Side-chain replacements in a nanobody against a putative pterin-4-alpha-carbinolamine dehydratase

The target is a putative pterin-4-alpha-carbinolamine dehydratase from Rhodanobacteraceae.

Target sequence: MTLTELARLHCQSRHGSPPLGSLQAQELLALLPGWNLADGGRALQRRLDFPDFQRTLGFINAVGYIANQQDHHPDLQAAYGFCELTWTTHDTGGLSLNDFICAARCQALIDG

Starting nanobody, numbered sequentially along the chain: QVQLQESGGGLVQAGGSLRLSCAASERLSDDYVMGWFRQAPGREREFLAQIELSDGSTYYAESVKDRTTISRDNAKNTVYLEMNNLNADDTGIYFCAADYEDSSDDPNDTLYWGQGTQVTVSS

Modelled complex:
């Protein structure tokens, strides 16, 4: 599977599903250079630096659009010149394919 | 530098079973997870099952969960995949994989992969 193919997938309800297995998460992570596992492998994280607050907010707004379309939302931390995204799937207690789909869609924004 | 070698592939009749082995070149620590993937011709590689070497906890892809068993033999550094009730869609190359769980910052080819073993299901 390619990054582009992953970004074209759509998030689905994961209610009652277990989290992804660690081998599966690692295979998907290999598609996403610059992203890291966090929280003992239960979250997927990326930090981005921007030259000013306008560009930081612009990126955050674009992420918000993706999150609303997919009905799957990250934790966000931001300041003047950075945004940190953290994706996890609370219904599973860890990662799901939704986290990787949303990360791949965000990566498409980063790549431009 | 872990090397993985699969064995047990070949031609199998529909409705039959496969039993694959994956031997690691060295004894792996309890911090490793081992598992199986497969790739059918012209399709994406598909996760099948994994096992934690520490406690033997298993995890299965939903599509194969009802007919698949993964097991381990820590004394021989070997994991096994059994799959029953095979059909033509099970034809493909079966890959063993391993990962060291404390490695969190390598987003590239972080998994160790075997060379793969061909399984062909005849009708």
């Amino acid at each position: 599977m390619t990054l582009t193919e992953l970004a074209r997938l759509h998030c689905q309800s994961r209610h009652g599903s277990p989290p992804l297995g660690s081998l599966q998460a690692q295979e998907l992570l290999a598609l996403l250079p610059g992203w890291n596992l966090a929280d003992g492998g239960r979250a997927l994280q990326r930090r981005l630096d921007f030259p000013d607050f306008q560009r930081t907010l612009g990126f955050i707004n674009a992420v918000g659009y993706i999150a609303n379309q997919q009905d799957h939302h990250p934790d966000l931390q931001a300041a003047y010149g950075f945004c940190e995204l953290t994706w996890t799937t609370h219904d599973t207690g860890g990662l799901s394919l939704n986290d990787f789909i949303c990360a791949a869609r965000c990566q498409a924004l980063i790549d431009g | 530098q872990v090397q993985l070698q699969e064995s047990g592939g070949g031609l199998v009749q529909a409705g039959g079973s496969l039993r694959l082995s994956c031997a690691a070149s060295e004894r792996l620590s309890d911090d490793y997870v081992m598992g199986w993937f497969r790739q059918a011709p012209g399709r994406e590689r598909e996760f099948l099952a994994q096992i934690e070497l520490s406690d033997g906890s298993t995890y299965y892809a939903e599509s194969v969960k009802d007919r698949t068993t993964i097991s381990r033999d820590n004394a021989k550094n070997t994991v096994y995949l059994e799959m029953n009730n095979l059909n033509a869609d099970d034809t493909g190359i079966y890959f063993c994989a391993a990962d060291y769980e404390d490695s969190s910052d390598d987003p590239n080819d972080t998994l160790y992969w075997g060379q793969g073993t061909q399984v062909t299901v005849s009708s």

All structures and outcomes here are computed predictions, and none has been confirmed by experiment.

Variant 1. The binder receives Y59T and T110D. Its CDR2 Tyr59 lies against target Pro18, Leu20 and Gly21 and hydrogen-bonds to the target Pro19 backbone, while Thr110 has no steady partner. The pair is expected to weaken binding. No reliable pose emerges, so contacts cannot explain the loss.

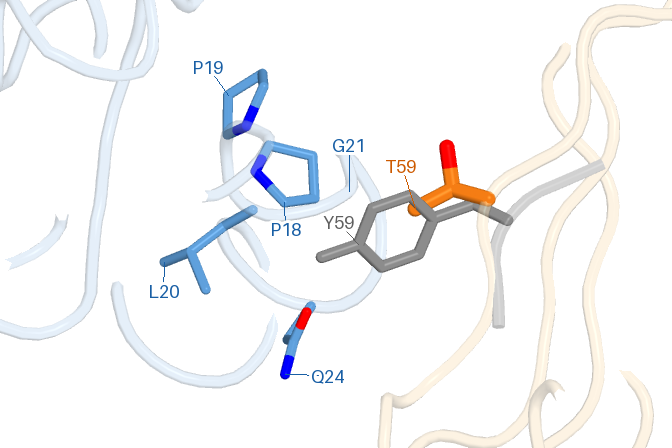
Y59T beside target Pro18 to Gly21, with the old side chain gray, the new one orange and target residues blue. The close-ups each come from a single predicted structure, whose polar contacts are dashed; some don't hold up in repeat predictions, and the text doesn't count them.

Variant 2. The starting binder is changed by G56D, D99E and P107L. Gly56 has no steady contact; in CDR3, Asp99 grazes target Leu23 and Gln26, and Pro107 skims target Pro33 to Trp35. What follows is a large predicted impairment. The complex cannot be placed reliably, leaving the cause open.

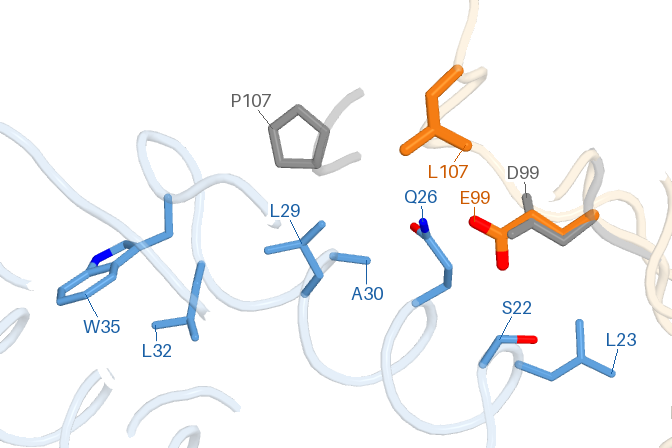
D99E and P107L overlaid on the parent pose, near target Leu23, Gln26 and Trp35.

Variant 3. Y59F and D99L join L111F, where the binder's leucine rests against target Gln26 and Glu27. Relative to the parent sequence, predicted binding improves, and all three are carried forward. Phe59 covers target Pro18 to Gly21 without the hydrogen bond. Leu99 and Phe111 both meet target Leu23 and Gln26, while target Ser22 touches binder Leu99 and hydrogen-bonds to binder Glu101. A more nonpolar surface around target Leu23 plausibly helps.

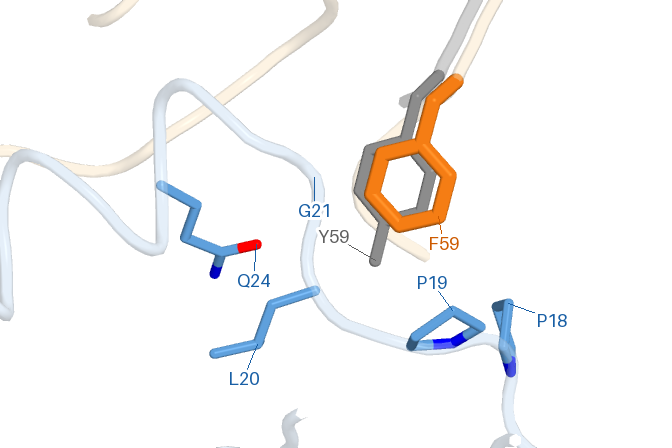
Y59F beside target Pro18 to Gly21.

Variant 4. Q50H and E52Y alter CDR2. Binder Gln50 contacts target Gly21 and Leu23 and hydrogen-bonds to target Ser22 and the backbone of Ser22 and Leu23; binder Glu52 only brushes that serine. Modelled binding drops sharply, with no dependable pose. Histidine may fail to reproduce glutamine's hydrogen bonds, or tyrosine may crowd them.

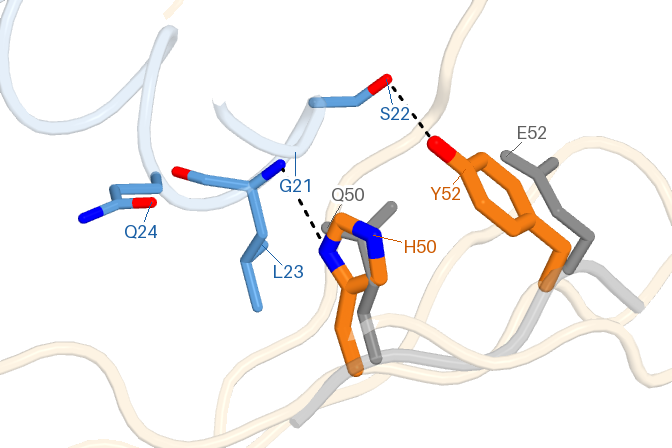
Q50H and E52Y beside target Gly21 to Gln24.

Variant 5. A97L and L99G replace binder Ala97, which grazes target Leu23, and binder Leu99, which covers target Ser22, Leu23 and Gln26. They are expected to weaken binding greatly. The pose is unresolved, but glycine presumably gives up packing, and Leu97 may lack room.

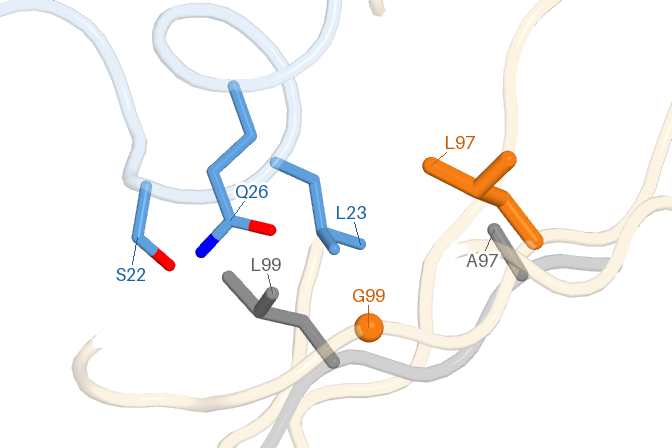
A97L and L99G near target Ser22, Leu23 and Gln26.

Variant 6. The binder is changed by F59Y, against target Pro18 to Gly21, and E101S, where glutamate hydrogen-bonds to target Ser22. Essentially no net effect is predicted, and the parent sequence stays. Tyr59 regains its bond to the target Pro19 backbone while Ser101 loses contact. These changes may cancel, or both may matter little.

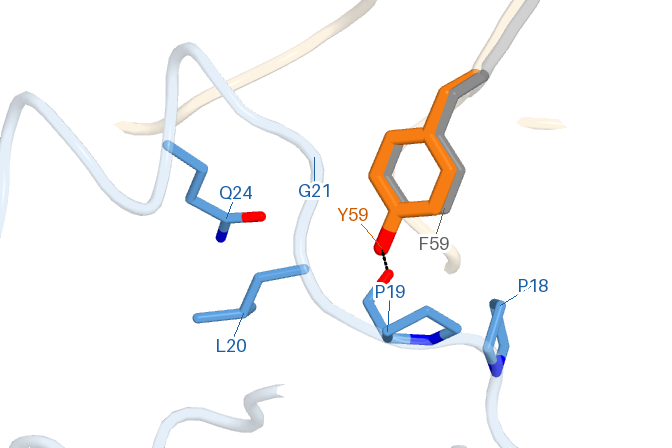
F59Y beside target Pro18 to Gly21.

Variant 7. G35Y replaces a CDR1 glycine that skims target Leu23, and F59L replaces the ring along target Pro18 to Gly21. Relative to the parent sequence, computed binding deteriorates severely. No trustworthy pose results; one possibility is that tyrosine cannot fit where glycine sat.

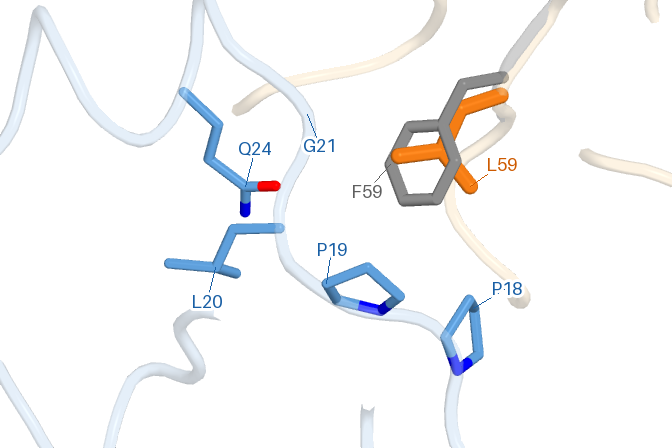
F59L overlaid on the parent pose, beside target Pro18 to Gly21.

Variant 8. V33A, F59T and F111V shrink three binder side chains. Val33 touches target Leu23, Phe59 lines the target's Pro18 to Gly21 loop, and Phe111 meets target Leu23 and Gln26. Predicted binding stays about level, so the parent sequence is kept. Ala33 makes only light contact, Thr59 retains target Gly21, and Val111 retains target Leu23. New packing by binder Ala97, Glu101 and Pro107, against target Leu23, Ser22 and Asn36 respectively, may compensate.

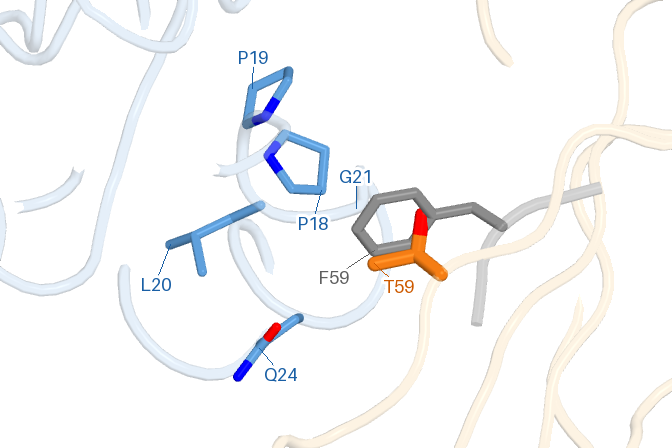
F59T beside target Pro18 to Gly21.

Variant 9. E52Y and E101L replace two binder glutamates near target Ser22, and F59Y alters the ring along the target loop. Together they are expected to weaken binding greatly, and the pose is uncertain. Since variant 6 tolerates Tyr59 and the loss of Glu101, suspicion falls on the new Tyr52 or Leu101.

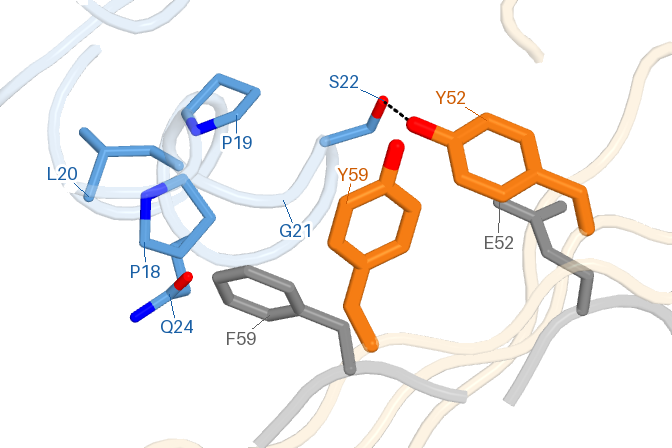
F59Y and E52Y beside target Pro18 to Ser22.

Variant 10. The binder is changed by F59Y again and by L99Q, at the leucine covering target Ser22, Leu23 and Gln26. A large predicted impairment follows, without a reliable pose. Given variant 6, Gln99 is the likelier cause, perhaps because a polar amide substitutes poorly for leucine's packing.

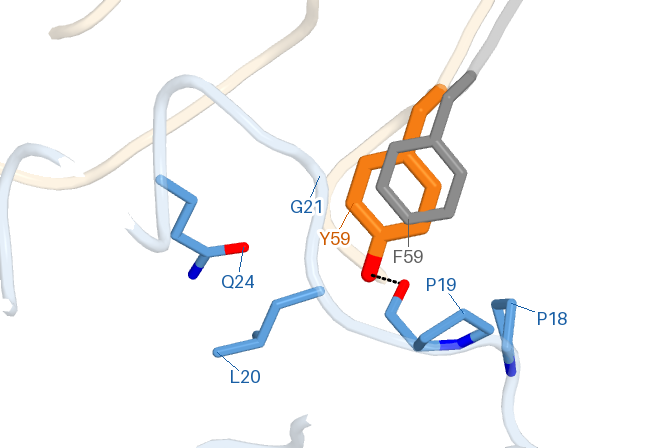
F59Y near target Pro18 to Gly21 and Gln24.

Variant 11. V33F and A98Y enlarge binder Val33, which rests on target Leu23, and binder Ala98, which just reaches it. Relative to the parent sequence, modelled binding deteriorates. The binder adopts a different pose, with Phe33 grazing target Arg14 and Tyr98 finding no steady partner. The rings may be too large for the original fit.

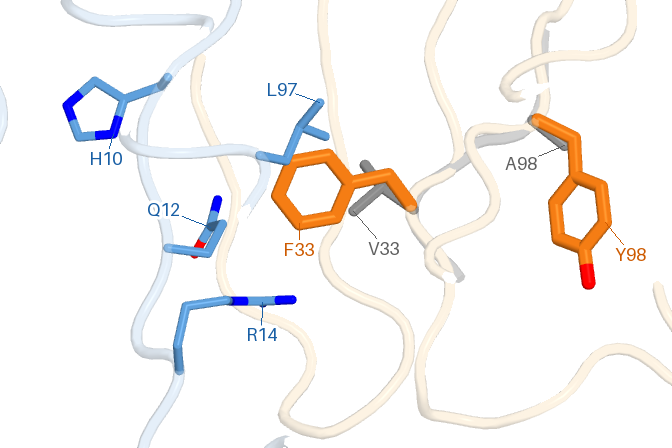
V33F and A98Y near target His10, Gln12, Arg14 and Leu97, with the parent binder overlaid on the new pose.

Variant 12. Y32N and M34A alter CDR1, where Tyr32 has no steady target contact and Met34 brushes target Leu23. Predicted binding rises, and this becomes the parent sequence. Neither new residue gains a contact. Binder Phe59 actually loses target Leu20, and binder Leu99 loses target Ser22 and Leu23, so the contacts do not explain the gain.

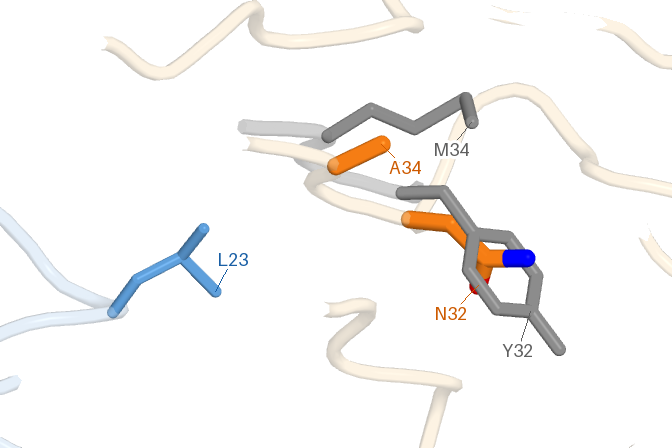
Y32N and M34A shown with target Leu23.

Variant 13. L99Q and T110N replace binder Leu99, now resting on target Gln26, and binder Thr110, which starts out with no steady partner. They are expected to weaken binding greatly, and no dependable pose is found. The echo of variant 10 suggests that glutamine suits position 99 poorly.

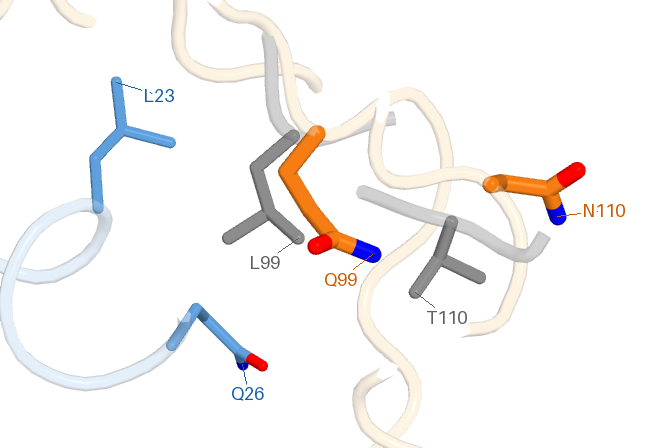
L99Q and T110N shown with target Leu23 and Gln26.

Variant 14. The binder is changed by F59I, where the ring touches target Pro18 and Gly21, and L99G, opposite target Gln26. What follows is severe computed impairment. Ile59 merely grazes target Gly21, and Gly99 only skims target Leu23 and Gln26. A new backbone hydrogen bond between binder Tyr100 and target Gln26 apparently cannot repay the lost packing.

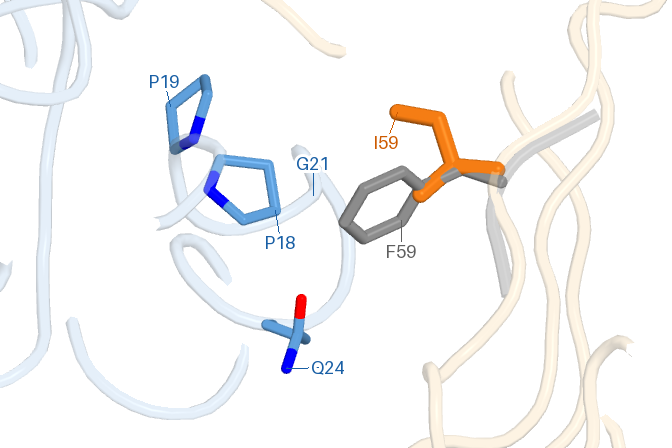
F59I near target Pro18, Pro19, Gly21 and Gln24.

Variant 15. V33S and F59Q put polar groups where the binder meets target Leu23 and target Pro18 and Gly21, respectively. Relative to the parent sequence, predicted binding deteriorates sharply. Ser33 still touches target Leu23 and hydrogen-bonds to target Ser22, while binder Gln59 and Glu52 bond to the target backbone. Binder Gln50, however, loses a bond to that serine. The new bonds may not cover this loss and the cost of stripping water from polar groups.

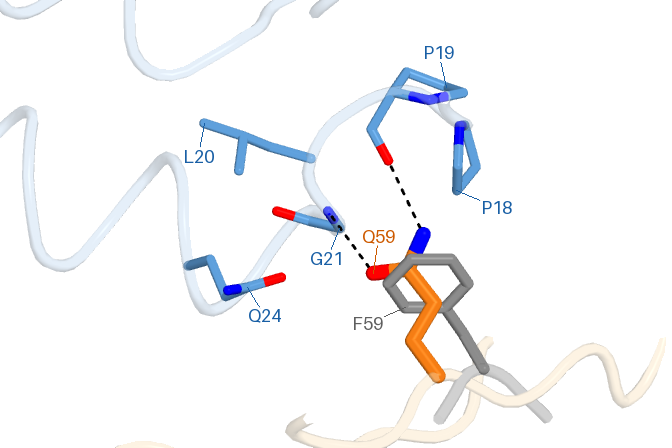
F59Q beside target Pro18 to Gly21.

Variant 16. F59L replaces the ring against target Pro18 and Gly21, and F111L the ring against target Leu23 and Gln26. Modelled binding rises, and both replacements enter the parent sequence. Leu59 only brushes target Gly21 and Gln24, while Leu111 meets target Gln26 and Glu27. Binder Leu99 recovers target Ser22 and Leu23, and binder Asn108 gains a hydrogen bond to target Asn36. The smaller side chains may let CDR3 settle better.

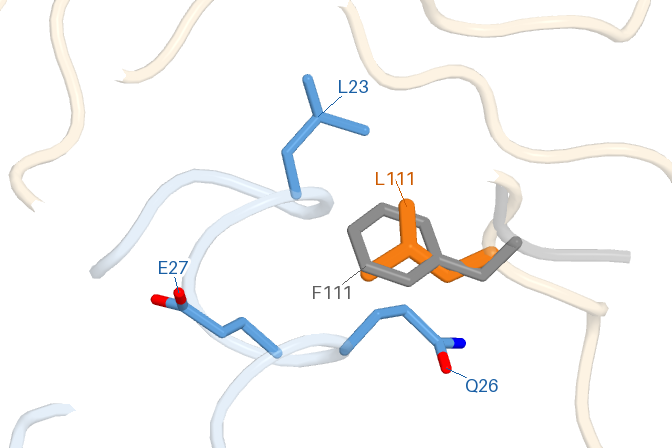
F111L near target Leu23, Gln26 and Glu27.

Variant 17. V33L and G35Y enlarge binder Val33, which lies against target Leu23, and binder Gly35, which grazes it. They are expected to weaken binding greatly. The pose is unresolved, but crowding around that leucine would agree with variants 7 and 11.

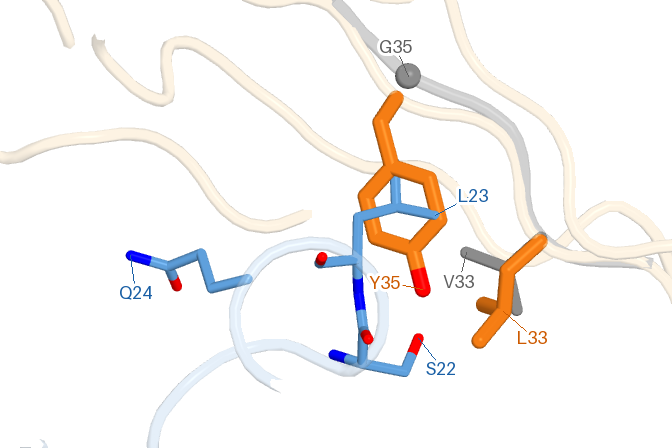
V33L and G35Y overlaid on the parent pose, near target Ser22 to Gln24.

Variant 18. The binder is changed by G35R and L99N, both beside target Leu23, and by N108S, where asparagine hydrogen-bonds to target Asn36 and the target Leu37 backbone. A large predicted impairment follows, with no reliable pose. Crowding, lost packing and lost hydrogen bonds could each contribute.

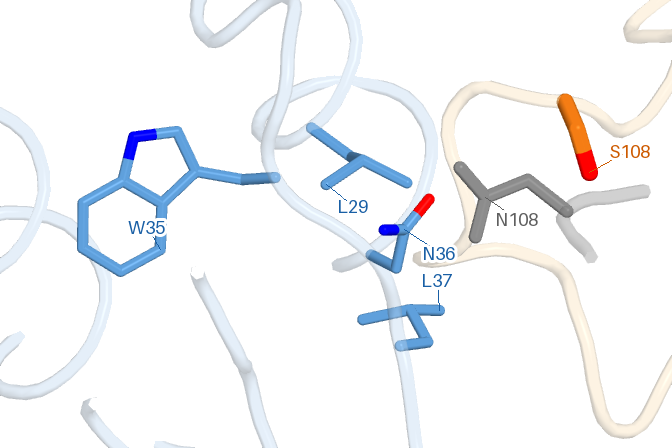
N108S overlaid on the parent pose, near target Leu29, Trp35, Asn36 and Leu37.

The best design is variant 16, which differs from the start by Y32N, M34A, Y59L and D99L and is predicted to bind far better.

Final sequence: QVQLQESGGGLVQAGGSLRLSCAASERLSDDNVAGWFRQAPGREREFLAQIELSDGSTLYAESVKDRTTISRDNAKNTVYLEMNNLNADDTGIYFCAALYEDSSDDPNDTLYWGQGTQVTVSS

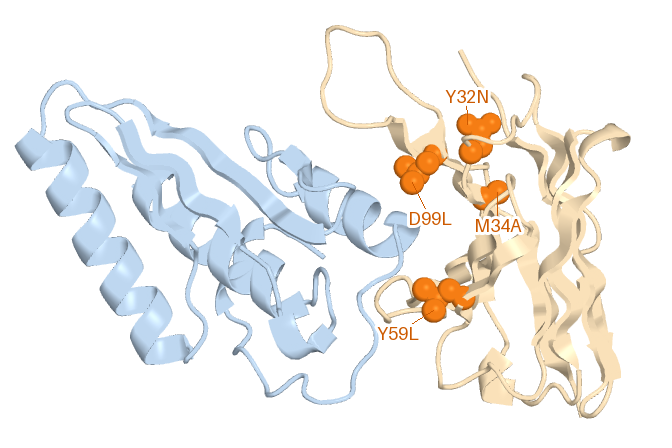
The final complex, with the target pale blue, the binder pale orange and side chains that differ from the start as orange spheres.

The predictions favor a close nonpolar fit around target Leu23, supplied by binder Val33, Phe37 and Leu99, with binder Leu111 against target Gln26 and Glu27. The favored design keeps two hydrogen-bonding amides: binder Gln50 at target Ser22 and Leu23, and binder Asn108 at target Asn36 and Leu37. Its framework contacts are never varied: Arg45 forms a salt bridge with target Glu27, Trp113 lies against that glutamate, Phe47 meets target Gln24, and Glu44 bonds to the target Met1 backbone.

Binder position 59 appears not to need a ring, and the predictions favor Asn32 with Ala34 for reasons the contacts leave unclear. They disfavor bulk at binder position 35, a larger or polar side chain at 33, tyrosine at 52, and glycine or an amide in place of Leu99. Because every variant combines replacements, these single-position preferences remain inferences.